Shaping a nanobody against a bacterial DUF397 protein

An arginine on a helix, with a charged tip for polar partners and a long stem for nonpolar ones, is the most distinctive residue of this site on a bacterial DUF397 domain-containing protein.

Target sequence: MPLDWTRVMDRYDGGVRIPTVAGGKTLEITGVDDTGVHIRNSLWRDVLAREHLEKAAGLIESDRMSRHAGLFVEEYRALVADVRATSAAHVLKDLGYLE

Starting nanobody: EVKLVESGGGLVQPGGSLRLSCAASGSLSSLQLIGWYRQTPGKQRDLVADISSSGSTHYGDSVKGRFTISRDNTKNTVYLQMNSLKPEDTAVYYCYGLDEDFDEYWGQGTQVTVSS

Backbone model:
Amino acid sequence: MPLDWTRVMDRYDGGVRIPTVAGGKTLEITGVDDTGVHIRNSLWRDVLAREHLEKAAGLIESDRMSRHAGLFVEEYRALVADVRATSAAHVLKDLGYLE
Amino acid sequence: EVKLVESGGGLVQPGGSLRLSCAASGSLSSLQLIGWYRQTPGKQRDLVADISSSGSTHYGDSVKGRFTISRDNTKNTVYLQMNSLKPEDTAVYYCYGLDEDFDEYWGQGTQVTVSS
Repeated sequence: MPLDWTRVMDRYDGGVRIPTVAGGKTLEITGVDDTGVHIRNSLWRDVLAREHLEKAAGLIESDRMSRHAGLFVEEYRALVADVRATSAAHVLKDLGYLE
Repeated sequence: EVKLVESGGGLVQPGGSLRLSCAASGSLSSLQLIGWYRQTPGKQRDLVADISSSGSTHYGDSVKGRFTISRDNTKNTVYLQMNSLKPEDTAVYYCYGLDEDFDEYWGQGTQVTVSS
């Protein structure tokens, strides 16, 4: 399934805490808009760009990136973006793209 | 739980060199990545360099060719050799680790100041 940004905005509207990939901790999503998913961790804030999340989801759905979290950081850095790969993994797993 | 402790920061002139160390409390092999981020006041942290458990390295564009990350598993330590330093490299440098559960670990930071 292509990433449906309306669904992303509905899920993250108003902010939410989602489990990390392993489920032992949480990632704080502070909000979402047309440009991306806004995140915070213990020391800093960032934005996961909509275009990066859409690209990664598309690559996973077309089997050009693995659904296994263990390969995600390496593949995301090679194919999508150099930074924020860990937070992208948490979000894509929460959206059902990673196993 | 992994604890990371940085050392080696300081004041250096432009064009100079400095070596940072990051000592880990547990085995480095328990981390899929370990490396360095830096932060300037008022800005977000930027990736400087990291090294995987297999030895693969990755560098931020602004430091490529000037900085070298390496690891010594017998000392449970990762090093960042910083050459040809510029005023723009002035920042707090944080050791960073990512375990196989995608949990992040951060050091307390060490100040690097490049100033004439």

All structures and outcomes here are computed by comparing predicted interfaces, and none is measured. Numbering runs sequentially along each chain, without an antibody scheme. Each round mutates the current lead, the best binder so far, in its binding loops, CDR1 to CDR3.

Round 1. Problem: The starting nanobody has no reliable placement on the target. Does L33W+D50E, in CDR1 and CDR2, improve binding, or is it a liability? Solution: It's a predicted liability. A larger aromatic and a longer acid still leave the placement uncertain, so contacts cannot explain the decline.

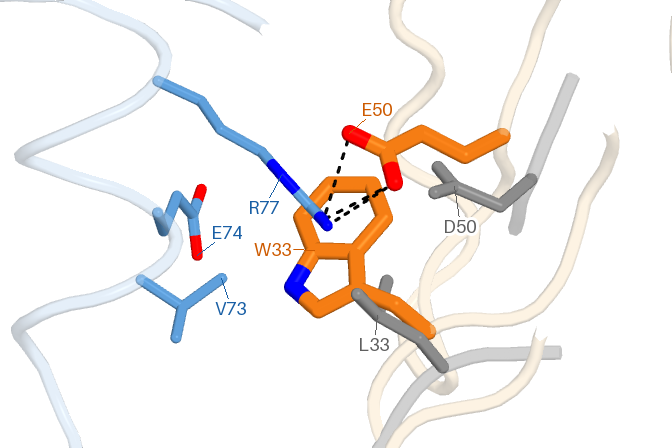
L33W+D50E is shown with target Val73, Glu74 and Arg77, with old side chains gray, new ones orange and target residues blue. Here and below, any dashes link polar atoms that lie close in one sampled model; the text goes by what most predictions agree on, which may be fewer bonds.

Round 2. Problem: The starting CDR3 has no trustworthy contacts. If we make F102L+D103N+E104R there, do we lose affinity? Solution: Yes, predicted affinity falls. The loop gives up a ring and two acids and gains a positive charge, without settling on the target.

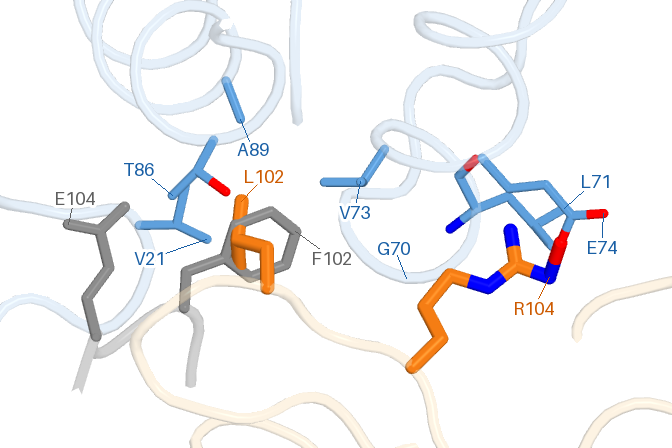
F102L+E104R is shown near target Val21, Val73, Glu74 and Thr86.

Round 3. Problem: Binder Leu28 and Gln32, in CDR1, have no established partners. If L28I+Q32F were made, would binding suffer? Solution: Yes, modelled binding would suffer. The more hydrophobic loop yields no dependable complex from which to read a cause.

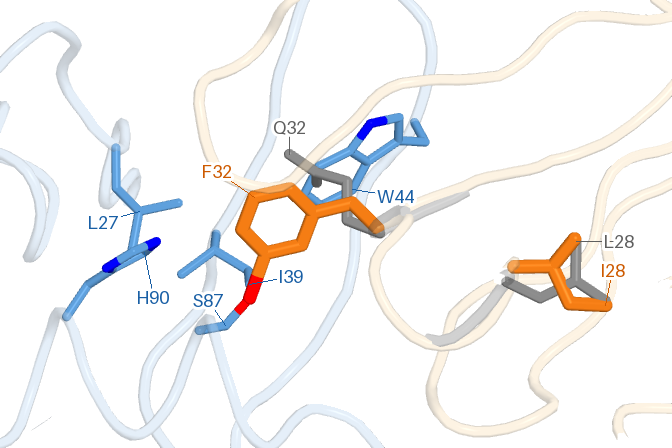
L28I+Q32F is shown near target Leu27, Ile39 and Trp44, with the old binder laid onto the new pose.

Round 4. Problem: Like Gln32, the binder's Glu104 in CDR3 has no known partner. Does Q32M+E104S damage binding? Solution: It does; predicted binding suffers. Trading an amide for a thioether and an acid for a small hydroxyl leaves the docking unresolved, and the starting design remains the current lead.

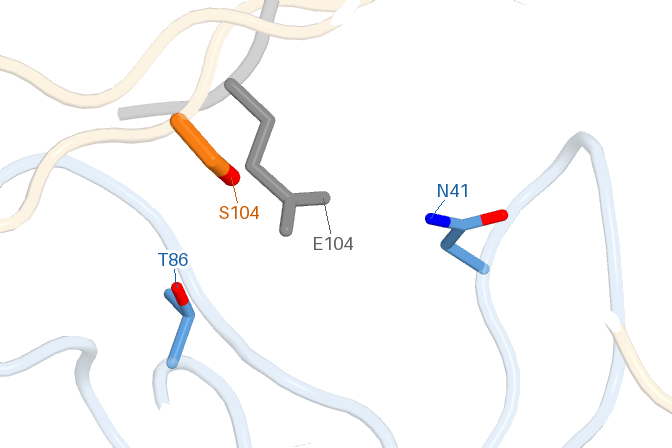
E104S is shown with target Asn41 and Thr86.

Round 5. Problem: No contacts can be assigned to binder Leu98 or Glu104 in CDR3. Does L98Y+E104D favour or disfavour binding? Solution: It favours predicted binding, and both mutations enter the current lead. A defined complex appears, with Tyr98 lying against target Val73 and Thr86 and Asp104 hydrogen bonding to that threonine. A broad ring and a shorter acid may suit this helical surface, though their contributions cannot be separated.

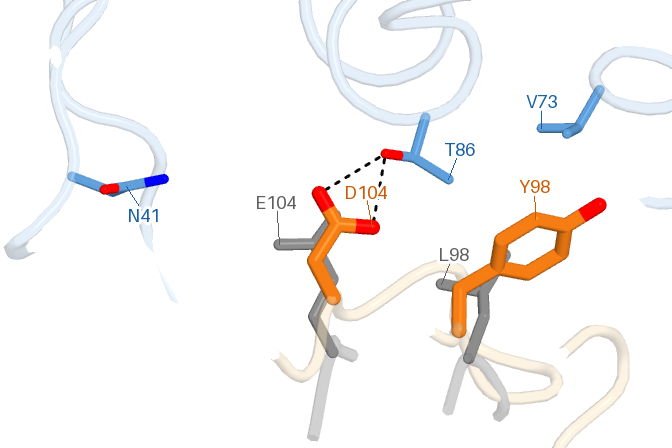
L98Y+E104D is shown with target Asn41, Val73 and Thr86.

Round 6. Problem: Binder Leu33 grazes target Arg77, Asp103 rests on target Lys25, and Asp104 bonds to target Thr86. What would you expect from L33V+D103G+D104N? Solution: Expect much weaker binding. The nanobody no longer docks reliably, perhaps because glycine loosens CDR3 while neutral asparagine accepts hydrogen bonds less strongly than aspartate.

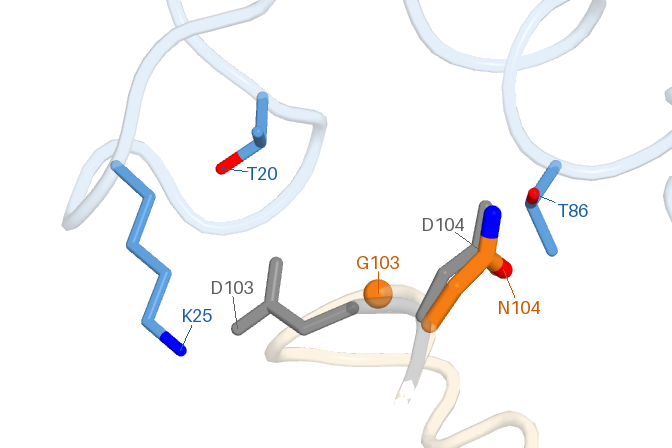
D103G+D104N is laid onto the earlier design's pose near target Thr20, Lys25 and Thr86.

Round 7. Problem: Binder Asp50 forms a salt bridge with target Arg77. Binder Phe102 nestles among target Val21, Ala69, Gly70, Val73 and Thr86, its backbone bonding to target His90. Does D50W+F102H improve binding, or is it a liability? Solution: It's a severe predicted liability, leaving no credible placement. Tryptophan cannot keep the charge pair, and histidine is probably too polar for that largely nonpolar patch; either could be responsible.

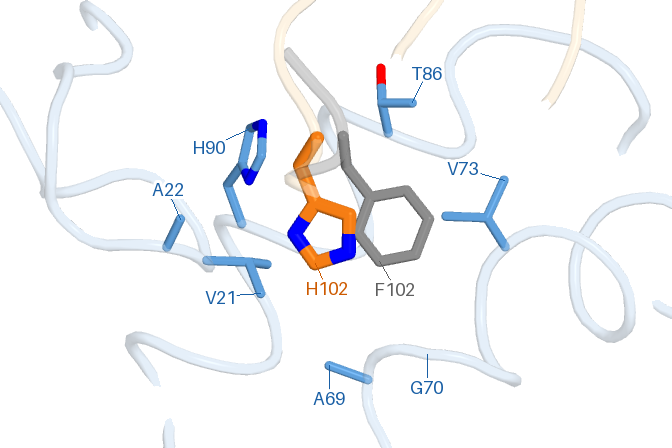
F102H is laid onto the earlier design's pose near target Val21, Ala69, Val73, Thr86 and His90.

Round 8. Problem: Binder His58 in CDR2 skims target Arg77 and Asp82, while Tyr96 in CDR3 just reaches target Thr86. If we make H58W+Y96S, do we lose affinity? Solution: Yes, computed affinity falls, and the docking becomes uncertain. Tryptophan may crowd the interface, or serine may remove support that the tyrosine ring gives CDR3.

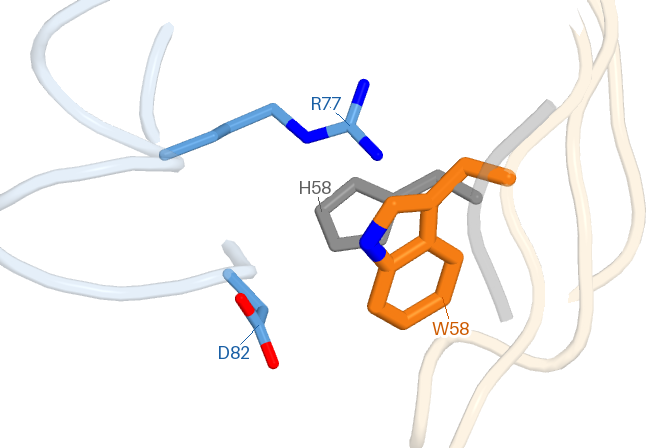
H58W is shown with target Arg77 and Asp82.

Round 9. Problem: Binder Leu33 brushes target Arg77, and Asp101 in CDR3 sits against target Ala22. If L33I+D101Y were made, would binding suffer? Solution: Yes, predicted binding would suffer. Both replacements keep those contacts, and binder Tyr94 newly meets target Leu43, so the contacts do not explain the loss.

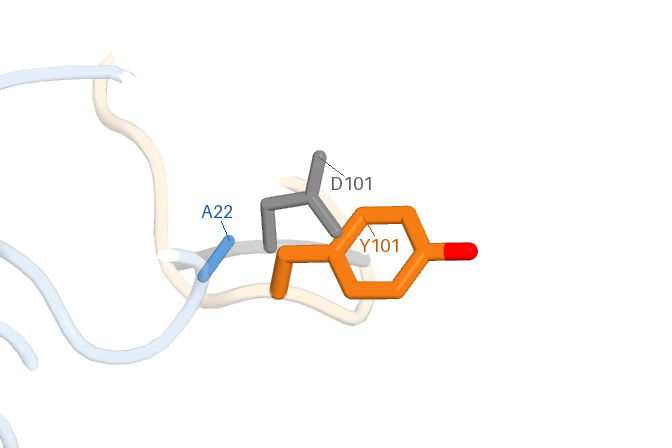
D101Y is shown with target Ala22.

Round 10. Problem: Binder Phe102 covers target Val21, Ala69, Gly70, Val73 and Thr86. Does F102L alone damage binding? Solution: It doesn't; modelled binding improves, and the mutation is carried forward. Leu102 keeps the packing against target Val73 and Thr86 and the backbone bond to target His90, while binder Gln44 gains a hydrogen bond to target Asp46. A smaller, still nonpolar side chain probably fits more comfortably, a benefit not seen in round 2 with different companions and an earlier lead.

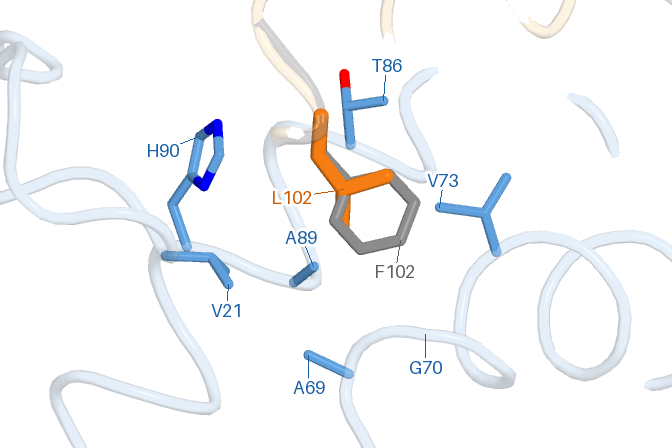
F102L is shown near target Val21, Ala69, Val73, Thr86 and His90.

Round 11. Problem: Binder Gln32 has no lasting contact, Asp50 pairs with target Arg77, and Asp103 leans on target Lys25. Does Q32F+D50I+D103Q favour or disfavour binding? Solution: It disfavours predicted binding. Phe32 finds no partner, Gln103 stays on target Lys25, and Ile50 only grazes target Arg77. Hydrogen bonds from binder His58 to that arginine and binder Gln44 to target Asp46 vanish along with the salt bridge, which may outweigh gains elsewhere.

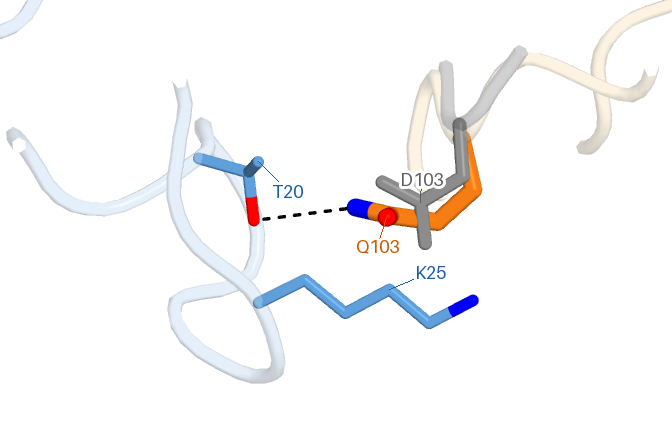
D103Q is shown with target Thr20 and Lys25.

Round 12. Problem: Binder Asp50 and His58 both bond to target Arg77, the histidine also touching target Asp82, while binder Asp103 meets target Lys25. What would you expect from D50I+H58K+D103Q? Solution: Expect stronger binding, probably; all three join the current lead. Ile50 now presses against target Arg77, Lys58 bonds to that arginine's backbone, and binder Tyr98 also hydrogen bonds to the arginine. Gln103 stays on target Lys25, and binder Tyr37 bonds to the backbone of target Asp82, although binder Gln44 loses its bond. Surrounding the arginine seems to repay the lost salt bridge. The contrast with round 11 could reflect adding Lys58, omitting Phe32, or both.

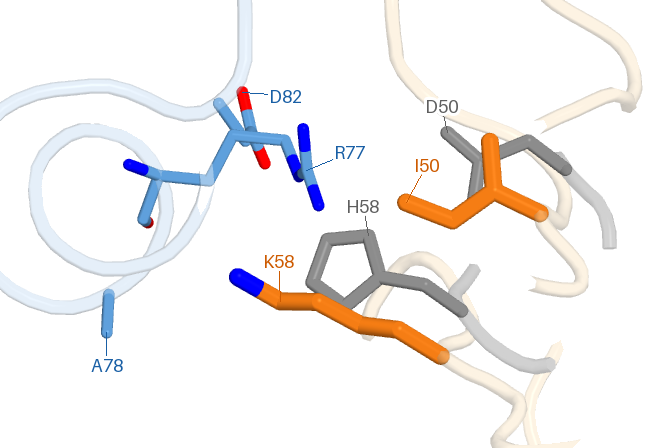
D50I+H58K is shown with target Arg77, Ala78 and Asp82.

Round 13. Problem: Binder Lys58 and Tyr98 both hydrogen bond to target Arg77, and the tyrosine also covers target Val73 and Thr86. Does K58R+Y98F improve binding, or is it a liability? Solution: It's a major predicted liability, and no dependable complex remains. Phenylalanine lacks the hydroxyl for bonding to the target's arginine, and the bulkier cation may fit poorly, but neither change is tested alone.

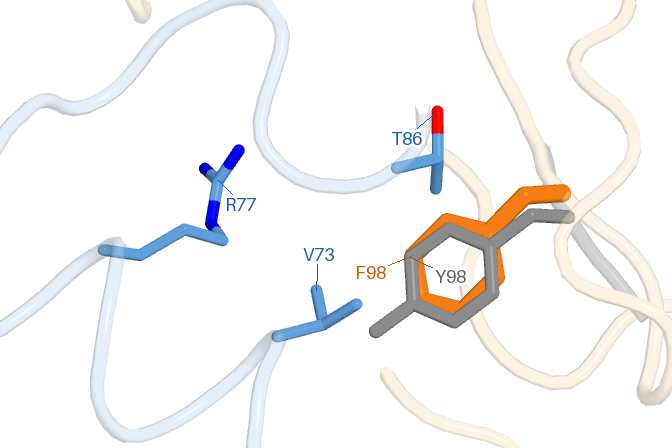
Y98F is shown with target Val73, Arg77 and Thr86.

Round 14. Problem: Binder Tyr96 lightly contacts target Thr86, and Asp101 rests against target Ala22. If we make Y96W+D101E, do we lose affinity? Solution: Yes, predicted affinity falls sharply, and the placement becomes unreliable. Both side chains grow while keeping their general chemistry, suggesting little spare room at one or both positions.

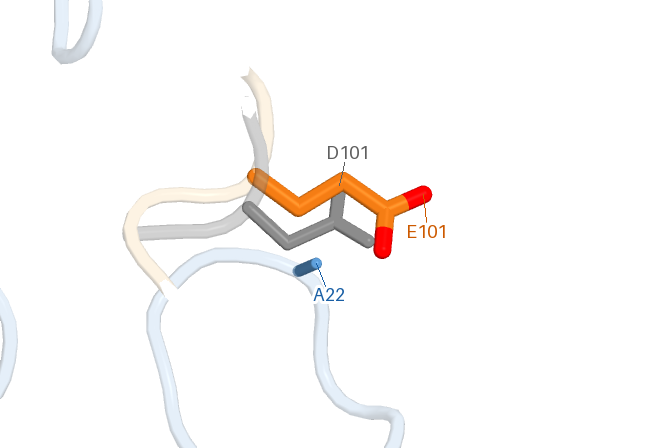
D101E is shown with target Ala22.

Round 15. Problem: Binder Lys58 bonds to the backbone of target Arg77, Tyr96 skims target Thr86, and Leu102 contacts target Val21, Ala69, Val73 and Thr86. If K58A+Y96D+L102A were made, would binding suffer? Solution: Yes, modelled binding would suffer greatly. No convincing complex forms, plausibly because the alanines remove bonding and packing while an acid replaces a supporting ring.

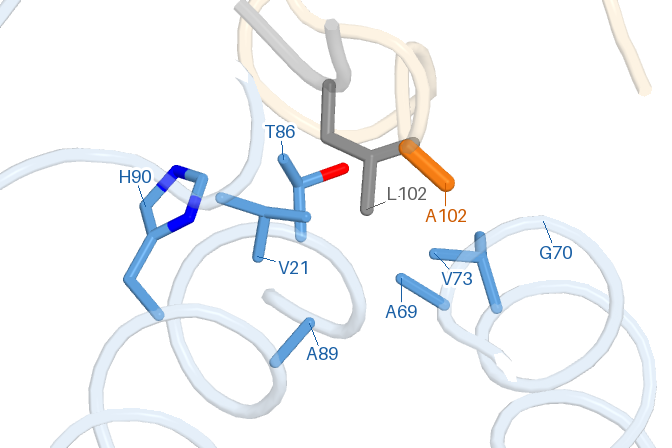
L102A is shown near target Val21, Ala69, Val73 and Thr86.

Round 16. Problem: Binder Gln32 makes no persistent contact with the target. Does Q32F alone damage binding? Solution: It does; predicted binding suffers. Phe32 finds no partner either, yet binder Lys58 and Tyr98 lose their hydrogen bonds to target Arg77. The effect appears indirect, perhaps through a shift in how the loops sit together.

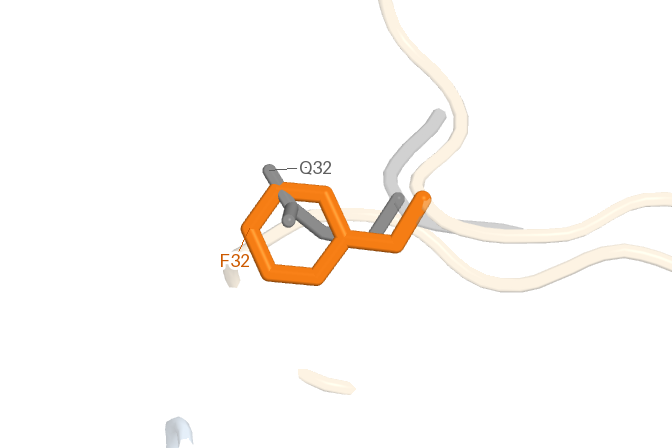
Q32F is shown with no target residue close enough to draw.

Round 17. Problem: Binder Gln32 remains unpartnered, and its neighbour Leu33 just reaches target Arg77. Does Q32F+L33G favour or disfavour binding? Solution: It favours computed binding, and both mutations are kept. Neither new residue contacts the target steadily, but binder Lys58 exchanges its backbone bond for packing against target Arg77, binder Tyr98 adds packing there, and binder Asp101 bonds to target Thr20. Comparison with round 16 points to Gly33 as the helpful change, at least beside Phe32, possibly by making room for neighbouring loops.

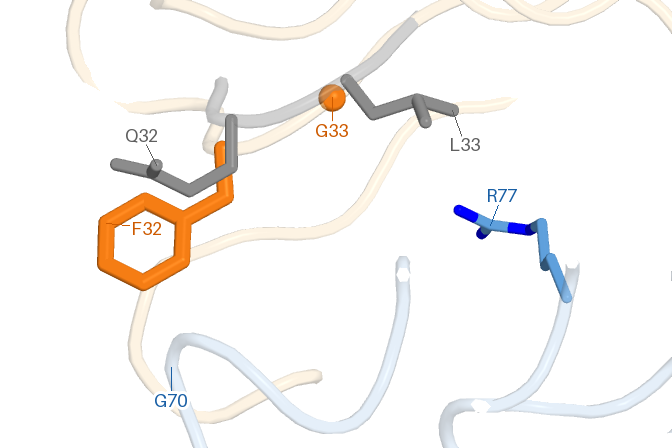
Q32F+L33G is shown with target Gly70 and Arg77.

Round 18. Problem: Binder Tyr98 spans target Val73, Arg77 and Thr86, while Leu102 contacts target Val21, Val73 and Thr86. What would you expect from Y98H+L102V? Solution: Expect far weaker binding. The nanobody loses its defined placement, likely because the shorter side chains cannot cover this shared patch or preserve the bond to the arginine.

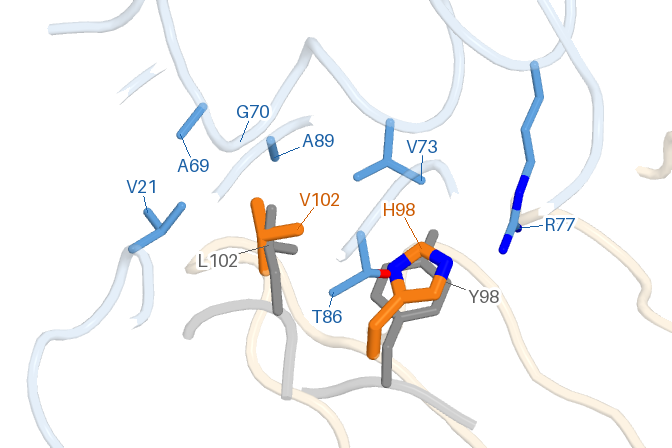
Y98H+L102V is shown near target Val21, Val73, Arg77 and Thr86.

Round 19. Problem: Binder Tyr96 brushes target Arg77 and Thr86, and Leu102 sits among target Val21, Val73 and Thr86. Does Y96F+L102E improve binding, or is it a liability? Solution: It's a large predicted liability, with no trustworthy docking. Burying a charge among valines is a likely cause, though the lost hydroxyl may also matter.

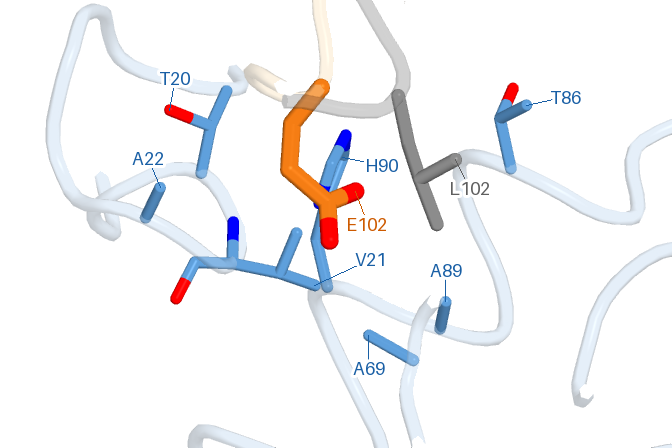
L102E is laid onto the earlier design's pose near target Val21, Ala69, Thr86 and His90.

The best design overall comes from round 17. It carries Q32F+L33G+D50I+H58K+L98Y+F102L+D103Q+E104D, has a confidently modelled interface, and is predicted to bind far better than the start.

Final sequence: EVKLVESGGGLVQPGGSLRLSCAASGSLSSLFGIGWYRQTPGKQRDLVAIISSSGSTKYGDSVKGRFTISRDNTKNTVYLQMNSLKPEDTAVYYCYGYDEDLQDYWGQGTQVTVSS

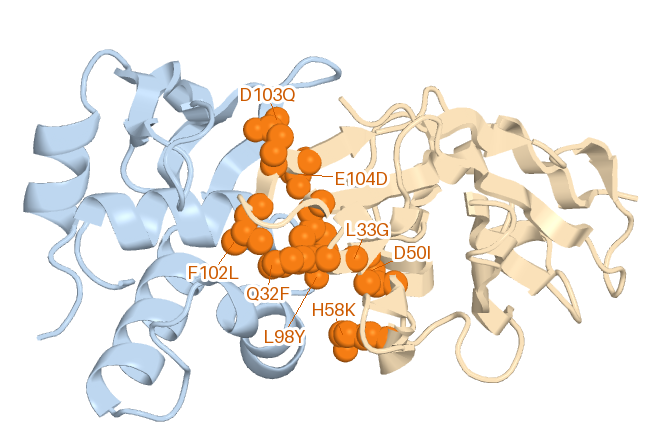
The whole final complex is shown with the target pale blue, the binder pale orange and side chains that differ from the start as orange spheres.

What does this target want from a binder? The predictions favour a CDR3 that covers target Val73 and Thr86. That means tyrosine at binder position 98, which also bonds to target Arg77, and leucine at 102, whose backbone bonds to target His90. They favour short acids nearby: binder Asp104 bonds to target Thr86, and binder Asp101 to target Thr20 and the backbone of the adjoining loop. Around target Arg77, they favour packing from binder Ile50 and Lys58, with glycine at 33.

The nanobody's framework carries the rest of the modelled interface. Its Tyr37 and Leu47 meet target Asp82, its Tyr94 and Trp106 lie against target Trp44, and its Gln44 bonds to target Arg84. Its Arg45 forms a salt bridge with target Asp46, despite sitting near the like charge of target Arg84.

The predictions disfavour binder Phe32 without Gly33. They also disfavour designs with polar or undersized residues at 102, or with replacements for Tyr96, Tyr98 or Asp101, although these warnings all rest on combined mutations.